The site on this ankyrin repeat protein from Meloidogyne incognita poses a largely polar problem. Its helices and loops present acidic side chains and asparagines among a few leucines and a tyrosine, so a binder has to replace the hydrogen bonds to water that these polar groups lose on burial. The binder here is an antibody Fv.

Target sequence: MDIFMASSIGNYALVEEYILNNNELVNYKNKKGWTPIMYSAQSGNMDVCKLLLDNGANPELTNDVGKNANDLAVYWGHPPFN

Starting design: VH: QVQLKESGPGLVAPSQSLSITCTVSGFSLTLYSVNWVRQPPGKGLEWLGMILSGGKTNYNSALKSRLSISKDNSKSQVFLKMNSLHTDDTARYYCARILRRRKSYWGQGTTLTVSS VL: DIQMTQSPASLSASVGETVTITCRASGNIKNNLAWYQQKQGKSPQLLVYYANKLEDGVPSRFSGSGSGTQYSLKINSLQPEDFGSYYCQHLYTPHWTFGGGTKLEIK

Backbone model:
């Protein structure tokens, strides 16, 4: 389990633990350029999105196809946030 | 509105145990961590520990053997227990919601005096 | 554990002066640093978060700076309400320790 999967499935407690122990993870990009908040936004896990924002997530970062967290939320039918 | 309020015994004898309750409102303990901080009279702030939304705890290394933090999410209460009290434990005890990138919220604090 | 060394422990200044308070961390805290003001008998109040971000409602005469292990709080043109105690706190990995504090007194 990593922060990207925890964010995608909405495991709030595990995401909280990851970023507490290493805050640099909050904006870390995986191989596809995705950040944790992109995954939580795509899955509609808005409590996790807020947790990540409260810990310094930048929702304006874009993945390798040019999509940010709000783009992913809207595309998958979730309300935009922040 | 976010609020935190501490309640405790006020006066405790040396070698006894301290129990302080933090009652929170305006936010869920399943979504925010809570920190405990103390301040001896005329001295600085000392971080004691925290309890995460998932229930995991972190404690000040110097006090870890005597500290226990727990909570009851359904009652919106966080509990601080400290064993083997010494007069040096005389302080104002605060609970606080502290975040890296957002405002913090602090209780008014409750005074503990450790005296025979 | 990361330790915070705050200096000076006390400081006397006049209204209108500019003062600087410093905190040194024993390890890199990557800008995870908060500054608090505490008035006599009150709870601490957040001034600055993430080293240099001013909390809403805090006067612009306050500013935070620094990176790595060295951080500063600057107060320009001191006002009567600025006298009190100041603390830094790192919010990197736990434990979230405070600096020893700075008591700012009127000269």
């Amino acid at each position: 389990m990593d922060i990207f999967m925890a964010s995608s499935i909405g495991n709030y407690a595990l995401v909280e633990e990851y970023i507490l122990n290493n805050n640099e993870l909050v904006n870390y990009k995986n191989k596809k350029g995705w950040t944790p908040i992109m995954y939580s936004a795509q899955s509609g896990n808005m409590d996790v999105c807020k947790l990540l924002l409260d810990n310094g997530a930048n929702p304006e970062l874009t993945n390798d196809v040019g999509k940010n967290a709000n783009d992913l939320a809207v595309y998958w039918g979730h309300p935009p946030f922040n | 509105q976010v609020q935190l309020k501490e309640s405790g015994p006020g006066l405790v004898a040396p070698s006894q145990s301290l129990s302080i309750t933090c009652t929170v409102s305006g936010f869920s303990l399943t979504l925010y961590s809570v920190n405990w901080v103390r301040q001896p009279p005329g001295k600085g702030l000392e971080w004691l520990g925290m309890i995460l939304s998932g229930g995991k705890t972190n404690y000040n290394s110097a006090l870890k053997s005597r500290l226990s933090i727990s909570k009851d999410n359904s009652k919106s209460q966080v509990f601080l227990k400290m064993n083997s009290l010494h007069t040096d434990d005389t302080a104002r005890y605060y609970c606080a919601r502290i975040l890296r990138r957002r405002k913090s919220y602090w209780g008014q604090g409750t005074t503990l005096t450790v005296s025979s | 554990d990361i330790q915070m060394t705050q200096s000076p422990a006390s400081l006397s200044a006049s209204v209108g002066e500019t003062v600087t308070i410093t905190c040194r961390a024993s390890g890199n805290i990557k800008n995870n640093l908060a500054w608090y003001q505490q008035k006599q008998g009150k709870s601490p109040q957040l001034l600055v978060y993430y080293a240099n971000k001013l909390e809403d409602g805090v006067p612009s005469r306050f500013s935070g700076s620094g990176s790595g292990t060295q951080y500063s709080l600057k107060i320009n043109s001191l006002q009567p309400e600025d006298f009190g105690s100041y603390y830094c706190q790192h919010l990197y990995t736990p434990h979230w320790t405070f600096g020893g504090g700075t008591k700012l007194e009127i000269k």

All structures and changes in binding are computed predictions, and none has been checked by measurement. Numbering is sequential along each chain and follows no antibody scheme. Binder residues are marked heavy or light, and all others belong to the target. The baseline is the best design so far.

The first candidate has valine in place of heavy Ser53, and it is predicted to bind far worse. The serine packs against Tyr12 and hydrogen-bonds to Glu16 through both backbone and side chain. Valine yields no reliable pose, possibly because it lacks the hydroxyl.

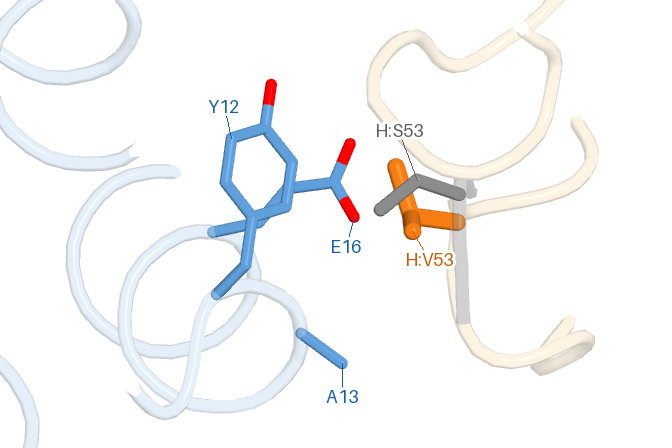
Valine (orange) in place of heavy Ser53 (gray), overlaid on the earlier pose, with target Tyr12, Ala13 and Glu16 (blue). These views use one predicted model apiece and draw its polar contacts as dashes; the text goes by what most predictions agree on, which may be fewer bonds.

The next candidate combines serine in place of heavy Leu31, threonine in place of heavy Ser53 and lysine in place of light Thr93. The modelled interface deteriorates. Threonine preserves the Glu16 bonds and lysine still meets Asn21, but heavy Ser31 loses the leucine's packing against Tyr12 and Asp47. That loss may contribute, though it is not isolated.

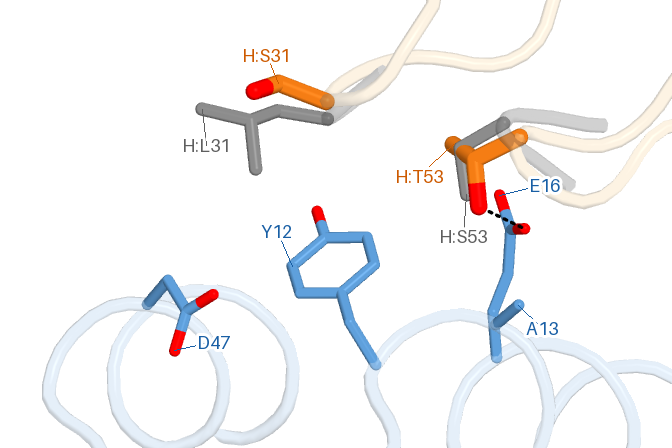
Threonine in place of heavy Ser53 and serine in place of heavy Leu31, with target Tyr12, Glu16 and Asp47.

With arginine in place of heavy Ser53, serine in place of heavy Arg101 and glutamine in place of light Pro94, the predicted effect is strongly negative. The original residues contact Glu16, the Asp54 region and Leu20, respectively. The candidate cannot be placed with confidence, leaving the cause unresolved.

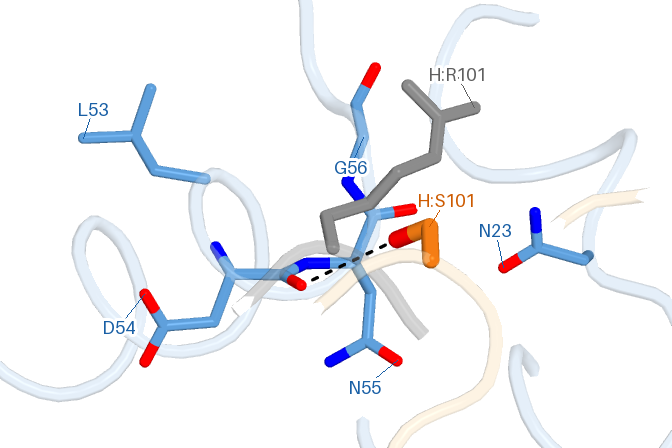
Serine in place of heavy Arg101, with target Asp54, Asn55 and Gly56.

Arginine in place of heavy Leu99 is superior by the score. Leucine only grazes Asp54, whereas arginine packs against it, forms a salt bridge with it and hydrogen-bonds to Tyr12. A long, positive donor appears to suit this acidic patch, and the candidate becomes the baseline.

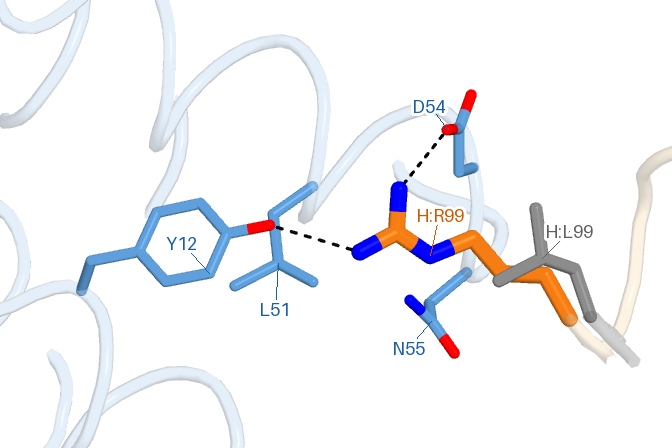
Arginine in place of heavy Leu99, with target Tyr12 and Asp54.

Phenylalanine in place of heavy Leu52, alanine in place of heavy Gly54 and serine in place of heavy Arg100 together are far inferior by the score. The arginine's hydrogen bonds to Asn23, Asn55 and the backbone of Ile19 and Leu20 give way to a serine bond to the Asp54 backbone. Phenylalanine keeps Leu20 but trades Glu16 for Glu17 and Asn21, and packing is lost elsewhere. Both missing bonds and added bulk could matter.

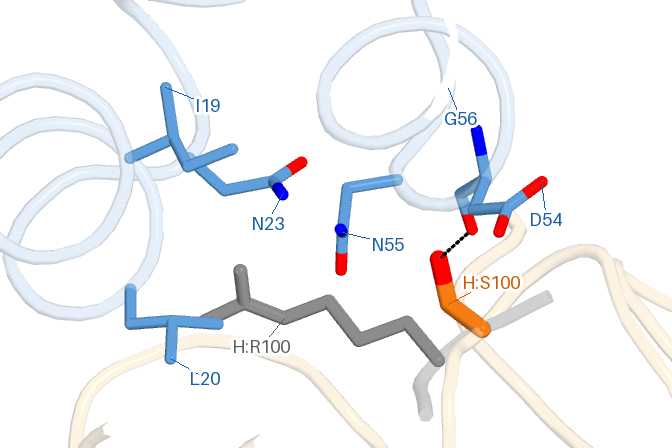
Serine in place of heavy Arg100, with target Ile19, Leu20, Asn23 and Asp54.

With methionine in place of heavy Leu52 and serine in place of light Thr93, the modelled interface improves. Methionine holds Leu20 and shifts from Glu16 to Glu17. Serine retains Asn21 while adding contact with Asn22 and a hydrogen bond to the Asn23 backbone. Nearby, heavy Asn58 gains a bond to Asn21, although heavy Lys56 loses its Glu17 salt bridge. Both substitutions carry forward, their separate contributions unknown.

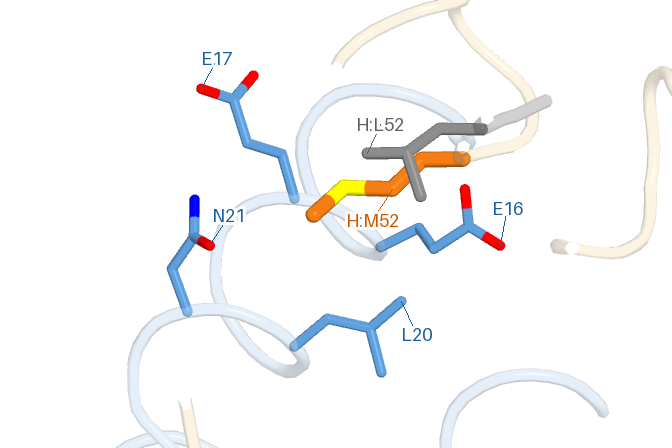
Methionine in place of heavy Leu52, with target Glu16, Glu17 and Leu20.

A candidate with alanine in place of heavy Arg99 is predicted to bind worse. Alanine makes no lasting contact, giving up the Asp54 salt bridge, the Tyr12 hydrogen bond and packing against Leu51. These seem to outweigh any repulsion between the arginine and nearby Lys50.

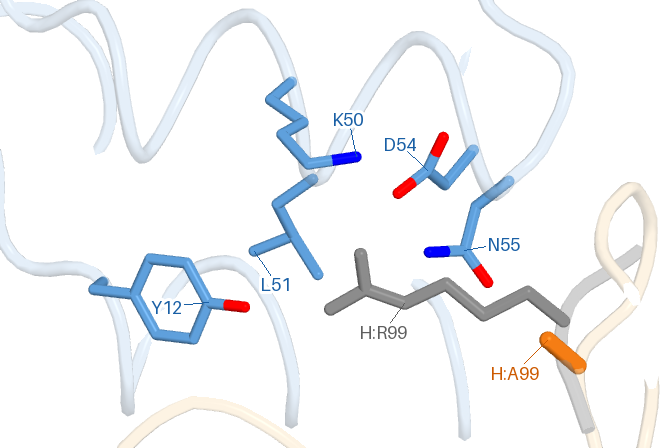
Alanine in place of heavy Arg99, with target Tyr12, Lys50, Leu51 and Asp54.

Phenylalanine in place of heavy Arg100 has a negative predicted effect. The main-chain bond to Asp54 survives and the ring lies against Asn55 and Gly56, but the bond to the Ile19 backbone and the Asn23 contact disappear. Aromatic bulk probably cannot replace a far-reaching hydrogen-bond donor.

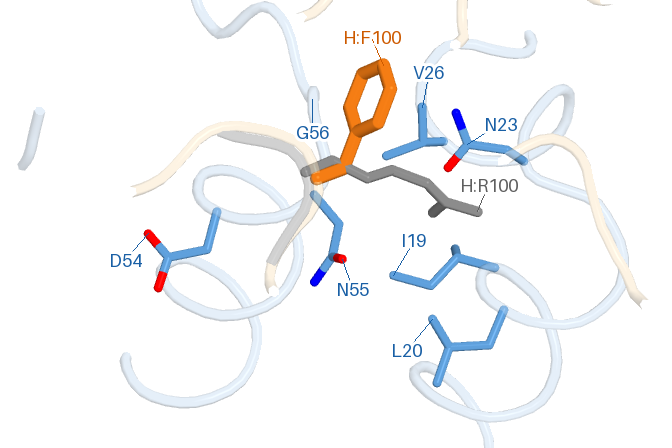
Phenylalanine in place of heavy Arg100, with target Ile19, Asn23, Asn55 and Gly56.

Glutamine in place of light Ser93 is inferior by the score. It still touches Asn22 but loses Asn21 and the hydrogen bond to the Asn23 backbone. The short hydroxyl side chain likely fits this loop better than a longer amide.

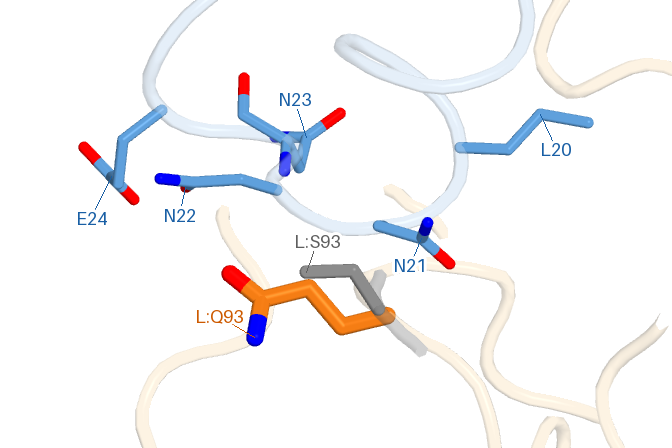
Glutamine in place of light Ser93, with target Asn21, Asn22 and Asn23.

With leucine in place of light Pro94, the modelled interface deteriorates. Proline only brushes Leu20 and Asn21, while leucine gains a main-chain bond to the former and packs against the latter. However, light Asn32 loses its bond to Asn23 and light Ser93 its Asn21 contact. These mixed changes do not clearly explain the result.

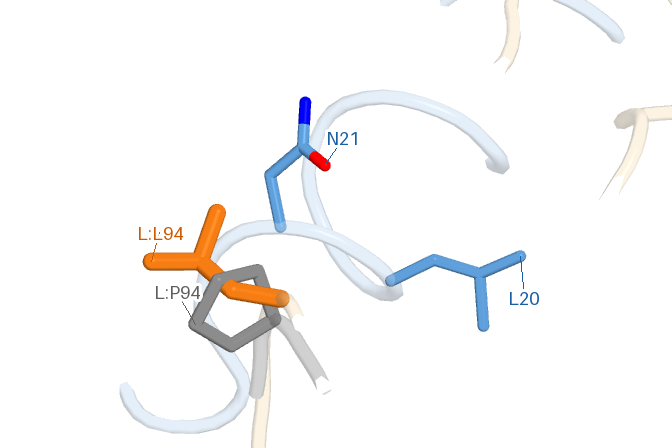
Leucine in place of light Pro94, with target Leu20 and Asn21.

For threonine in place of heavy Gly54, the predicted effect is strongly negative. Glycine scarcely reaches Ala13 and Glu16. Threonine rests against Ala13, but neighboring heavy Ser53 loses its Tyr12 packing and light Asn32 its Asn23 bond. A branched side chain may crowd the helix or disfavor a loop shape that glycine permits.

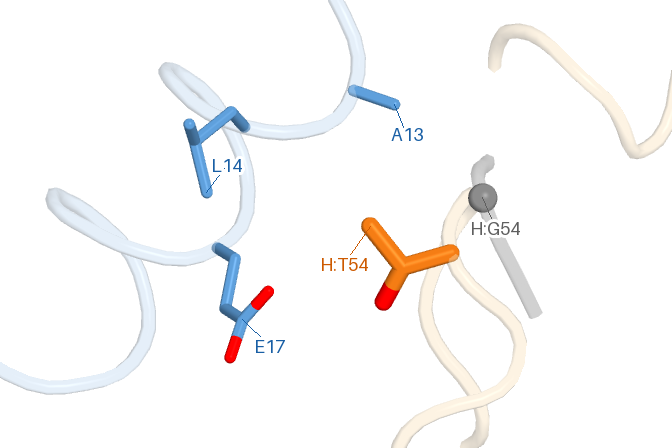
Threonine in place of heavy Gly54, with target Ala13, Leu14 and Glu17.

The candidate carrying asparagine in place of heavy Met52 and threonine in place of heavy Arg100 is predicted to bind far worse. No dependable pose emerges. The shorter side chains plausibly give up both the nonpolar cover for Leu20 and the reach to Ile19.

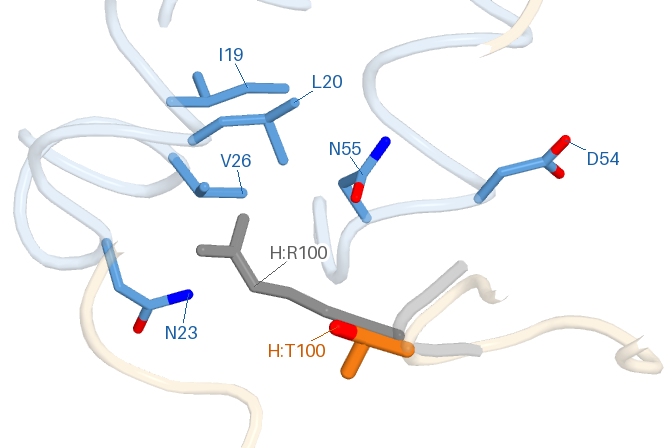
Threonine in place of heavy Arg100, overlaid on the earlier pose, with target Ile19, Leu20 and Asn23.

Glutamine in place of heavy Leu31, asparagine in place of heavy Arg101 and serine in place of heavy Arg102 together have a positive predicted effect. Glutamine preserves the Tyr12 contacts. Asparagine keeps the main-chain bond to Asp54 and adds a hydrogen bond to the Leu53 backbone. Serine surrenders an Asp54 salt bridge but removes a positive charge near Lys50, perhaps an affordable trade since heavy Arg99 already pairs with Asp54. All three enter the baseline, and none can be credited alone.

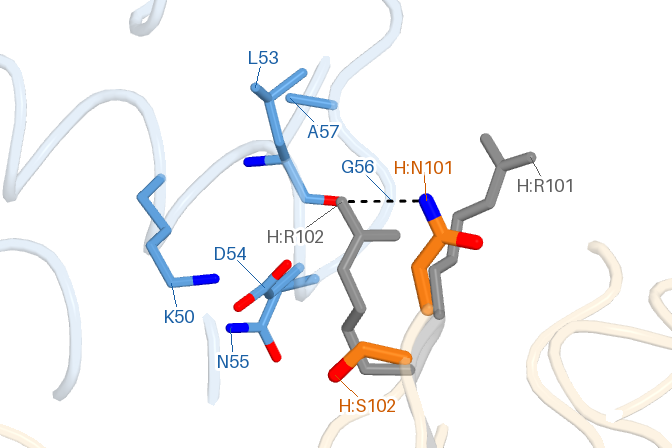
Asparagine in place of heavy Arg101 and serine in place of heavy Arg102, with target Lys50, Leu53 and Asp54.

With serine in place of heavy Thr30, leucine in place of heavy Arg100 and phenylalanine in place of heavy Ser102, the design is inferior by the score. Heavy position 30 stays marginal and phenylalanine gains packing against Asp54. Leucine loses the arginine's Ile19 bond and its contacts with Leu20 and Asn23, a plausible cause given the earlier phenylalanine result at that position.

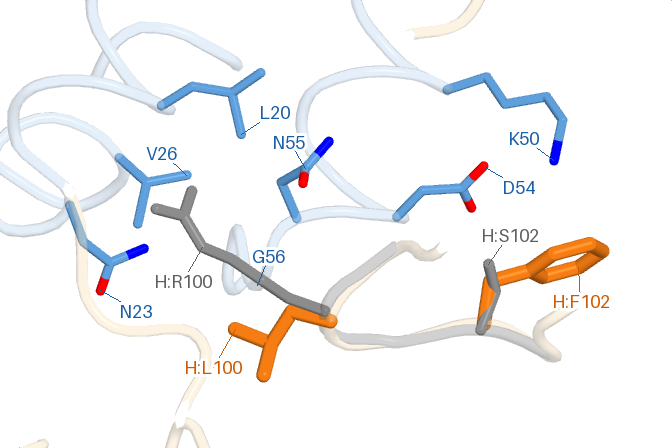
Leucine in place of heavy Arg100 and phenylalanine in place of heavy Ser102, with target Leu20, Asn23 and Asp54.

With aspartate in place of heavy Ser53, the modelled interface deteriorates sharply. There is no trustworthy pose to inspect, but replacing a hydroxyl bonded to Glu16 with a carboxylate would be expected to cause repulsion.

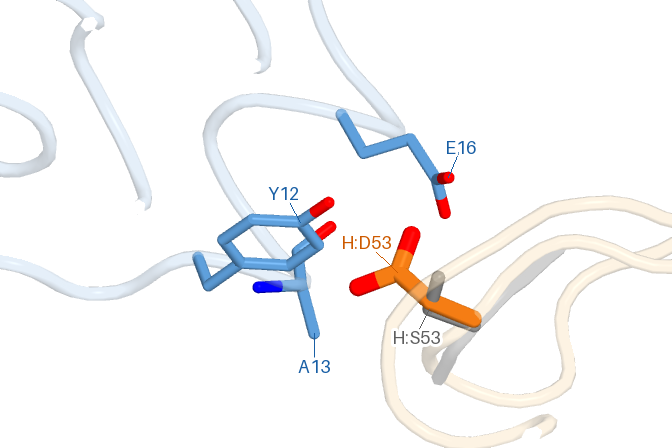
Aspartate in place of heavy Ser53, overlaid on the earlier pose, with target Tyr12, Ala13 and Glu16.

The best design overall carries heavy Gln31, Met52, Arg99, Asn101 and Ser102, together with light Ser93. Its interface is modelled with confidence, and it is predicted to bind far better than the start.

Final design: VH: QVQLKESGPGLVAPSQSLSITCTVSGFSLTQYSVNWVRQPPGKGLEWLGMIMSGGKTNYNSALKSRLSISKDNSKSQVFLKMNSLHTDDTARYYCARIRRNSKSYWGQGTTLTVSS VL: DIQMTQSPASLSASVGETVTITCRASGNIKNNLAWYQQKQGKSPQLLVYYANKLEDGVPSRFSGSGSGTQYSLKINSLQPEDFGSYYCQHLYSPHWTFGGGTKLEIK

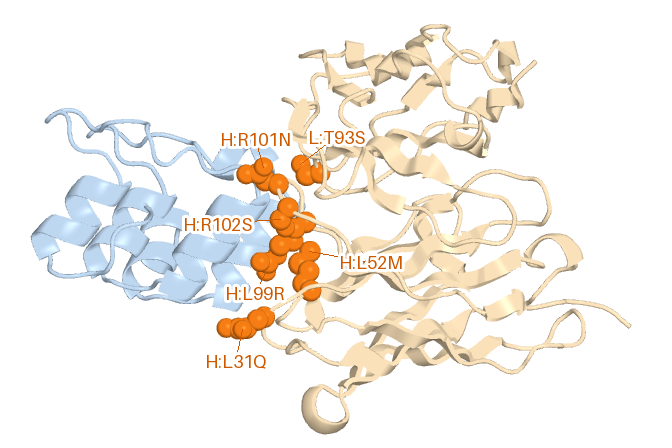
The final complex, with the target pale blue, the binder pale orange and side chains that differ from the start as orange spheres.

The predictions favor well-placed hydrogen-bond donors on this target. Heavy Arg99 pairs with Asp54 and Tyr12, heavy Arg100 reaches the Ile19 backbone, and small hydroxyl side chains at heavy 53 and light 93 meet Glu16 and the Asn23 backbone. Heavy Met52 and light Trp96 give Leu20 nonpolar cover, heavy Asn101 bonds to the backbone of Leu53 and Asp54, and light Lys30 pairs with Glu24, though these are not tested singly.

The predictions disfavor valine or an acid at heavy 53, threonine at heavy 54, nonpolar residues at heavy 99 or 100, and the larger side chains tried at light 93 and 94. Positive charge appears useful where it has a specific partner, and dispensable at heavy 102, where Asp54 is already paired and Lys50 lies close.